The target is the SF3 helicase domain of initiator protein NS1 from murine minute virus.

Target sequence: NYVKVCHAICCVLNRQGGKRNTVLFHGPASTGKSIIAQAIAQAVGNVGCYNAANVNFPFNDCTNKNLIWVEEAGNFGQQVNQFKAICSGQTIRIDQKGKGSKQIEPTPVIMTTNENITVVRIGCEERPEHTQPIRDRMLNIHLTHTLPGDFGLVDK

Starting nanobody, numbered sequentially along the chain: EVQLLESGGGEVQPGGSLRLSCAASGFEIDQSLASWYRQAPGKQREWVSTIFVLVYENYAESVKGRFTISRDNAKNTLYLQMSSLRAEDTAVYYCATGLGGHQNPPRRLARYWGQGTLVTVKP

Here is the predicted structure of the unmutated complex.
Amino acid sequence: NYVKVCHAICCVLNRQGGKRNTVLFHGPASTGKSIIAQAIAQAVGNVGCYNAANVNFPFNDCTNKNLIWVEEAGNFGQQVNQFKAICSGQTIRIDQKGKGSKQIEPTPVIMTTNENITVVRIGCEERPEHTQPIRDRMLNIHLTHTLPGDFGLVDK
Amino acid sequence: EVQLLESGGGEVQPGGSLRLSCAASGFEIDQSLASWYRQAPGKQREWVSTIFVLVYENYAESVKGRFTISRDNAKNTLYLQMSSLRAEDTAVYYCATGLGGHQNPPRRLARYWGQGTLVTVKP
Repeated sequence: NYVKVCHAICCVLNRQGGKRNTVLFHGPASTGKSIIAQAIAQAVGNVGCYNAANVNFPFNDCTNKNLIWVEEAGNFGQQVNQFKAICSGQTIRIDQKGKGSKQIEPTPVIMTTNENITVVRIGCEERPEHTQPIRDRMLNIHLTHTLPGDFGLVDK
Repeated sequence: EVQLLESGGGEVQPGGSLRLSCAASGFEIDQSLASWYRQAPGKQREWVSTIFVLVYENYAESVKGRFTISRDNAKNTLYLQMSSLRAEDTAVYYCATGLGGHQNPPRRLARYWGQGTLVTVKP
């Protein structure tokens, strides 16, 4: 049901979802997941972007923000506990370049992915203990078809 | 198959300007974050700038106020406008996009890289 899904997204983004502090848009790139997620993030404003390209300080832009944006989420790896804390709305400490450590206050998260991010691998080893905790933190929105524009906002 | 092709490098005087371009094919440049990196002779590759799907931009402290990242979705091209260039900006500049799926997040390398374009700032 479209209305129920929109309400659930709003509850998460207003931090009314408890430990479920993350909206995950899952689907192939061609399904429009970025367009929908972008529209929501732009409506919220003051977005902090997790920056995997800034290898040493990927959370540098995520303090004092209304929303944390994680695009093309993949294997959390050694950062899994940090992501679990952020995705459940906990305060965490992070390093910022030239500033020592800072805190990210509880902030809702939007992620986009085309992978199963509940499968955490460190080296060659799968770590299945993280699967259910990751699921518990997320409202998972599956997009299963190519959008010719702004149709098909959510598919169960 | 994704390809990224940088252009626009060259020699420039201190204080000068260059615009680098990165033409993408096989990939829509607006589907993932896109970044510029640079590598000076004898140094490690360093991150320069990122533009996100949301069109938010990040810059390394050393280039803030002098460099501007942008993209043109119709041309499927990423740009880096560089101004007030200094000798320490001399490097091979690379564009990169698309994140690797199963890599560790703090060291998550971009999936696609260009071959690089040389920028030389001469006295």

All structures and binding outcomes here are computed predictions, not assay measurements.

## Mutant 1: L33K, Y56L, R107L

In the starting binder, Leu33 (CDR1) contacts target Glu71, Tyr56 (CDR2) rests against target Val47 and Cys49, and Arg107 (CDR3) grazes target Val55. With all three replaced, the mutant is predicted to bind better and becomes the working design.

The pose shifts. Lys33 keeps its backbone hydrogen bond to Glu71 and adds a bond to that residue's backbone, Leu56 keeps the tyrosine's partners, and Leu107 makes no steady contact. Lysine may suit the acidic surroundings, but no single substitution can be credited.

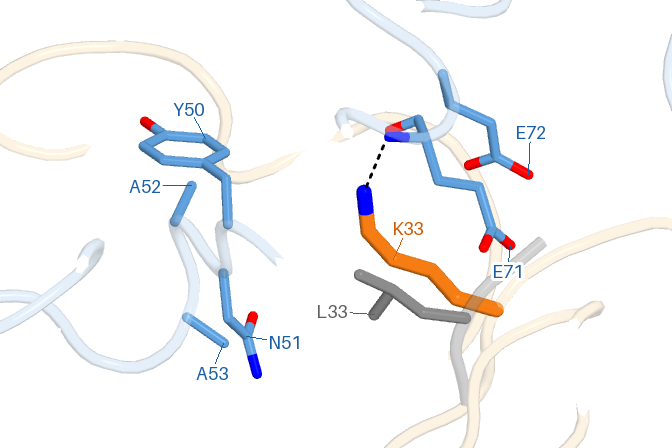
L33K, with the old side chain gray, the new one orange, and target residues including Glu71 and Glu72 blue. In every panel, a dashed line is a polar contact in that particular model; some don't hold up in repeat predictions, and the text doesn't count them.

## Mutant 2: V53K

Binder Val53 (CDR2) lies against target Gln38 and Glu71, and its backbone hydrogen-bonds to Glu71. Computed binding goes down sharply with lysine. No reliable pose emerges; a long, charged side chain probably fits this snug site poorly.

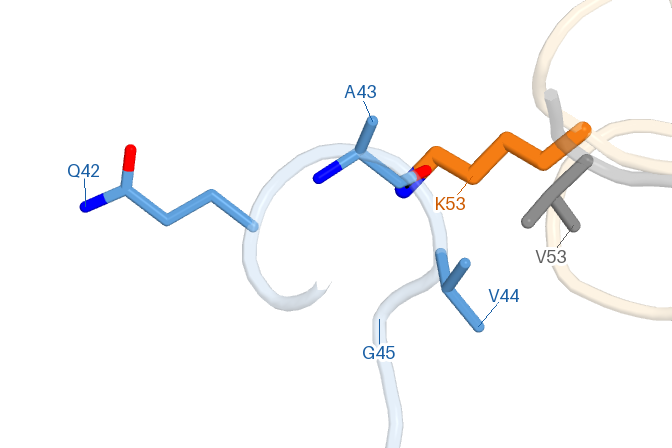
V53K near target Gln42 and Ala43, with the old binder overlaid on the new pose.

## Mutant 3: H102P

Binder His102 (CDR3) touches target Gly74 and Asn75 and hydrogen-bonds to the Gly74 backbone. Proline is predicted to be neutral and is not kept. It settles against target Tyr50 and Phe83, perhaps trading a polar contact for comparable nonpolar packing.

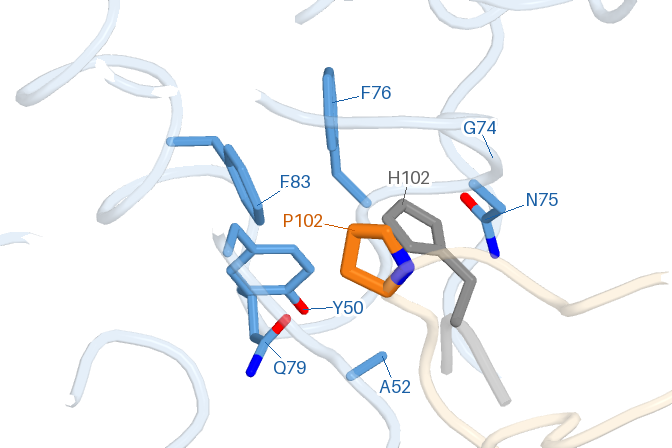
H102P with target Tyr50, Gly74, Asn75 and Phe83.

## Mutant 4: H102S

Serine replaces the same histidine beside target Gly74 and Asn75. Computed binding is about level, so His102 stays. The Ser102 backbone hydrogen-bonds to target Asn75 and Glu115, suggesting that this loop has several similarly useful arrangements.

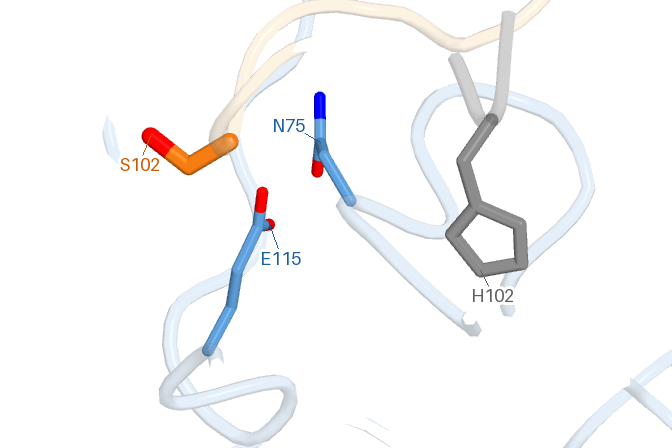
H102S with target Asn75 and Glu115, the old binder overlaid on the new pose.

## Mutant 5: P105H

Binder Pro105 (CDR3) has no stable target contact in the working design. With histidine, the modelled interaction gets stronger, and P105H is carried forward. His105 has no stable partner either, and binder His102 loses its packing against target Asn75, so the contacts do not explain the gain.

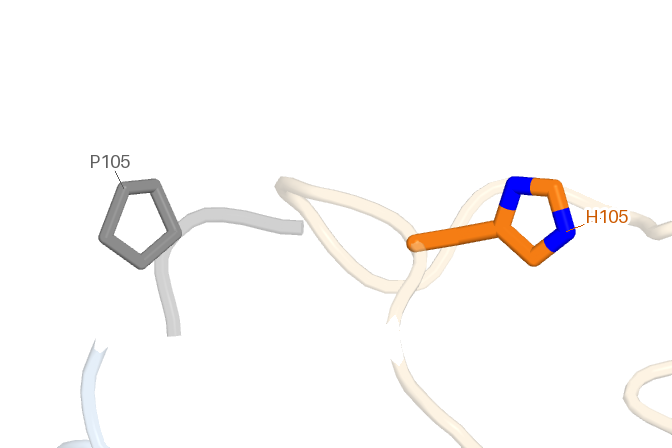
P105H, with the old binder overlaid on the new pose and no target residue near enough to draw.

## Mutant 6: N58H

Binder Asn58 (CDR2) hydrogen-bonds to target Asn51. The substitution is predicted to be beneficial and joins the working design. His58 keeps that bond, adds one to target Asp61, and lies against both Asp61 and target Cys49. The imidazole ring likely helps by offering a packing surface along with hydrogen-bonding nitrogens.

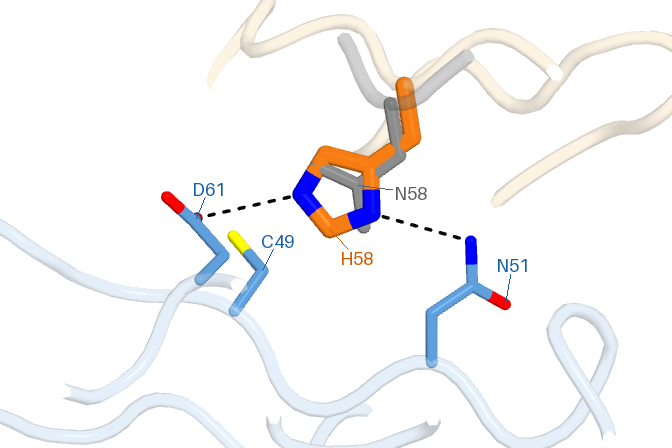
N58H with target Cys49, Asn51 and Asp61.

## Mutant 7: S32Y

Binder Ser32 (CDR1) hydrogen-bonds to target Glu72. The tyrosine mutant is predicted to bind worse. Tyr32 leans on Glu72 without the bond, the pose shifts, and the backbone bond of binder Lys33 moves from target Glu71 to Glu72. The rigid ring may be too bulky to preserve the polar arrangement.

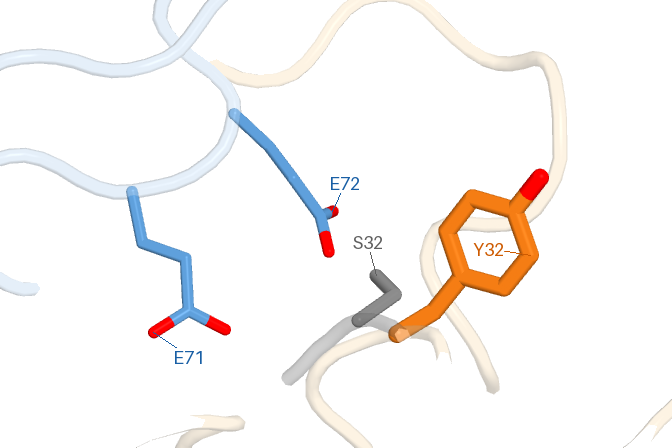
S32Y with target Glu71 and Glu72.

## Mutant 8: H58I

Binder His58 touches target Cys49 and hydrogen-bonds to target Asn51 and Asp61. Isoleucine makes the modelled interaction much weaker, and the binder cannot be placed with confidence. Its side chain cannot form hydrogen bonds, which plausibly sets it apart from both asparagine and histidine.

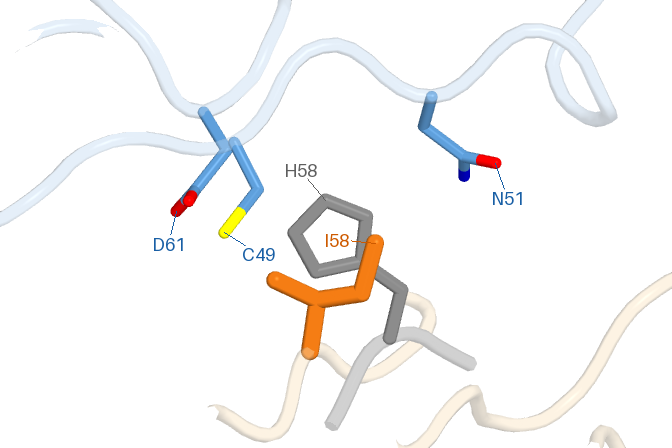
H58I with target Cys49, Asn51 and Asp61.

## Mutant 9: Q103H

Binder Gln103 (CDR3) hydrogen-bonds to target Arg121. Computed binding hardly changes with histidine, so Gln103 remains. His103 finds no lasting partner. In a shifted pose, new backbone bonds from binder Gly100 to target Ala29 and Asn114 may offset bonds lost at target Glu72 and Arg121.

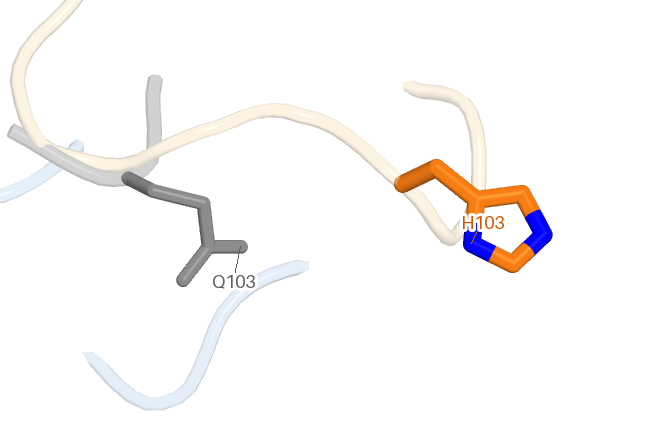
Q103H, with the old binder overlaid on the new pose and no target residue within drawing range.

## Mutant 10: F52R

Binder Phe52 (CDR2) sits against target Cys49, Asn51 and Glu71. Arginine is predicted to be strongly deleterious, and the resulting pose is too uncertain to interpret. The site probably depends on the phenyl ring's packing, which a positive charge near Glu71 does not replace.

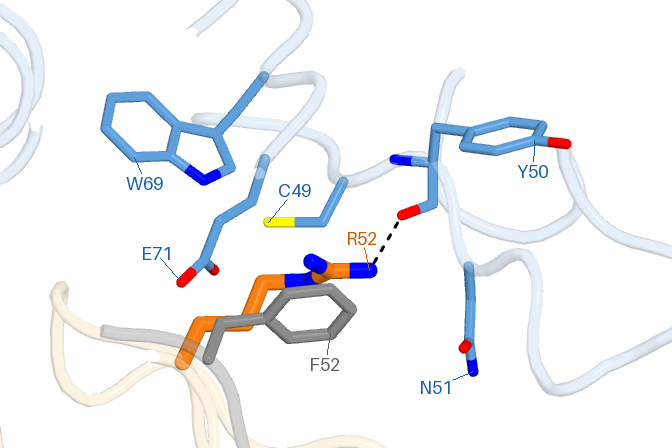
F52R with target Cys49, Asn51, Trp69 and Glu71.

## Mutant 11: G98Y

Binder Gly98 (CDR3) only brushes target Glu72. The tyrosine mutant is predicted to bind about as well and is not adopted. Tyr98 contacts Glu72 and hydrogen-bonds to target Glu115, but the pose shifts and contacts elsewhere with target Val47 and Lys97 disappear. Gains and losses may cancel.

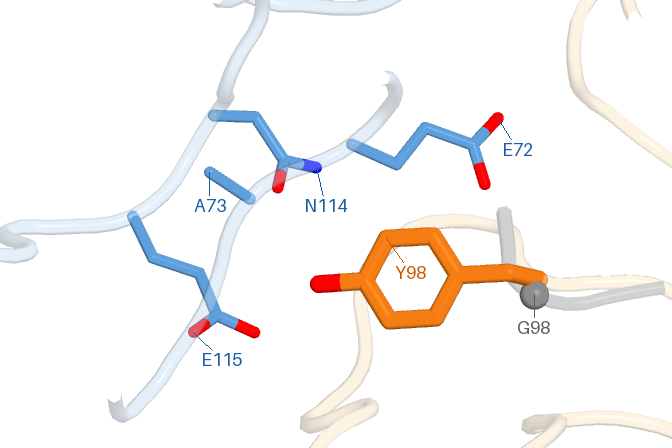
G98Y with target Glu72, Ala73, Asn114 and Glu115.

## Mutant 12: L54S, H58M, L99G

Binder Leu54 (CDR2) nestles among target Gln38, Ala41, Val47 and Trp69. Binder His58 bonds to target Asn51 and Asp61, and the backbone of binder Leu99 (CDR3) to target Glu72. Computed binding goes down steeply when all three change, leaving no dependable pose. Lost hydrophobic bulk at 54 and lost hydrogen bonds at 58 are plausible causes, though the three effects cannot be separated.

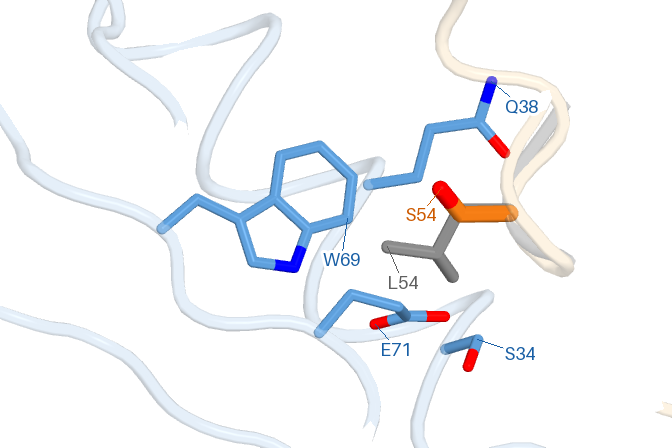
L54S with target Ser34, Gln38, Trp69 and Glu71, the old binder overlaid on the new pose.

## Mutant 13: S32K, T50L, H58R

All three binder residues hydrogen-bond to the target: Ser32 to Glu72, Thr50 (CDR2) to Asn51, and His58 to Asn51 and Asp61. This mutant is predicted to bind far worse. Arg58 forms a salt bridge with Asp61, but Lys32 and Leu50 scarcely reach the target. The new charge pair apparently cannot repay the lost hydrogen bonds, although no substitution can be blamed alone.

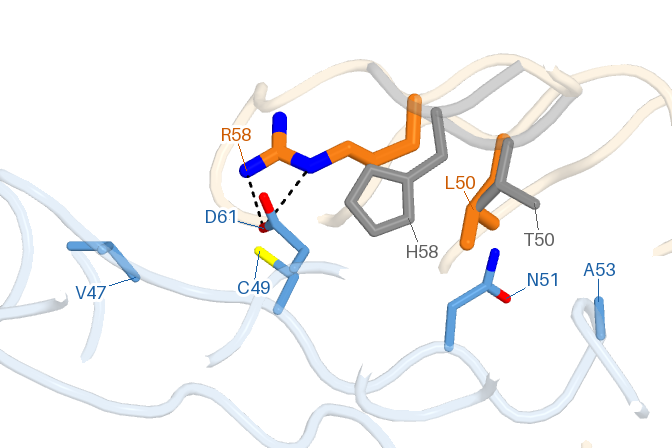
H58R and T50L with target Cys49, Asn51 and Asp61.

## Mutant 14: S32R

Arginine replaces binder Ser32, the hydrogen-bond partner of target Glu72. The modelled interaction is essentially unchanged, and serine stays. Arg32 makes a salt bridge with Glu72, while binder Leu99 loses its backbone bond there. Unlike tyrosine, arginine preserves a polar link, which may explain why it is tolerated.

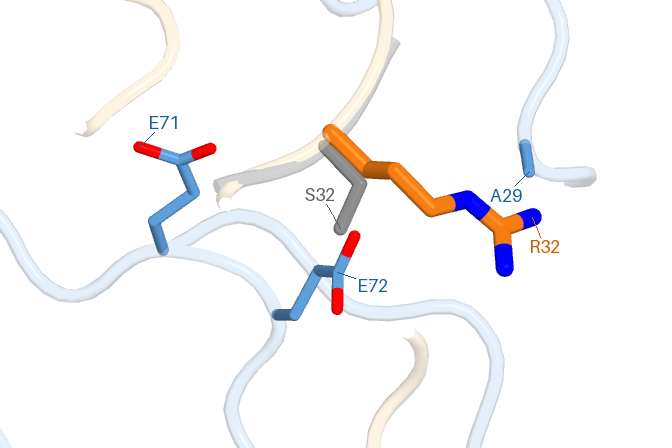
S32R with target Ala29, Glu71 and Glu72.

## What the predictions favor

The best design is mutant 6, carrying L33K, Y56L, N58H, P105H and R107L. It is predicted to bind far better than the start, with moderate confidence in the modelled interface.

Final sequence: EVQLLESGGGEVQPGGSLRLSCAASGFEIDQSKASWYRQAPGKQREWVSTIFVLVLEHYAESVKGRFTISRDNAKNTLYLQMSSLRAEDTAVYYCATGLGGHQNHPLRLARYWGQGTLVTVKP

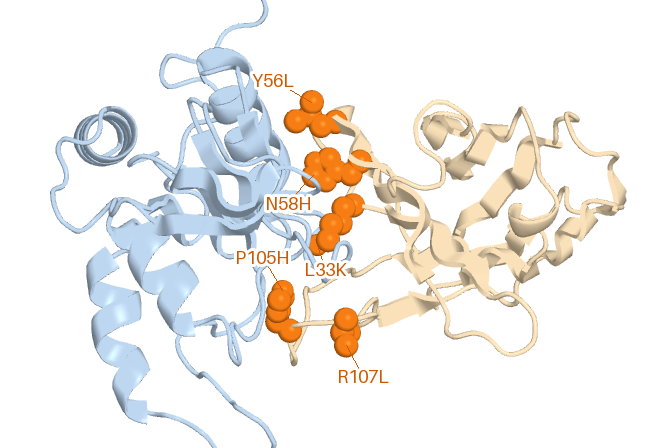
The final complex, with the target pale blue, the binder pale orange, and side chains that differ from the start as orange spheres.

In these models, CDR2 carries much of the interface. The predictions favor hydrophobic binder residues Phe52, Val53, Leu54 and Leu56 over the target surface around Gln38, Val47, Cys49 and Trp69. Beside them, they favor hydrogen-bonding side chains: Thr50 facing target Asn51, and especially His58 linking target Asn51 and Asp61.

At target Glu71 and Glu72, the predictions favor polar links from binder CDR1, with serine or arginine at 32 and lysine at 33, the latter introduced only in combination. Binder CDR3 positions 98, 102 and 103 tolerate the substitutions tried, and histidine is preferred at 105 for unclear reasons.

The predictions argue against long cationic side chains at binder positions 52 and 53, tyrosine at 32, and a nonpolar residue at 58. Shrinking Leu54 or removing the Thr50 hydroxyl is also suspect, though neither is tested alone.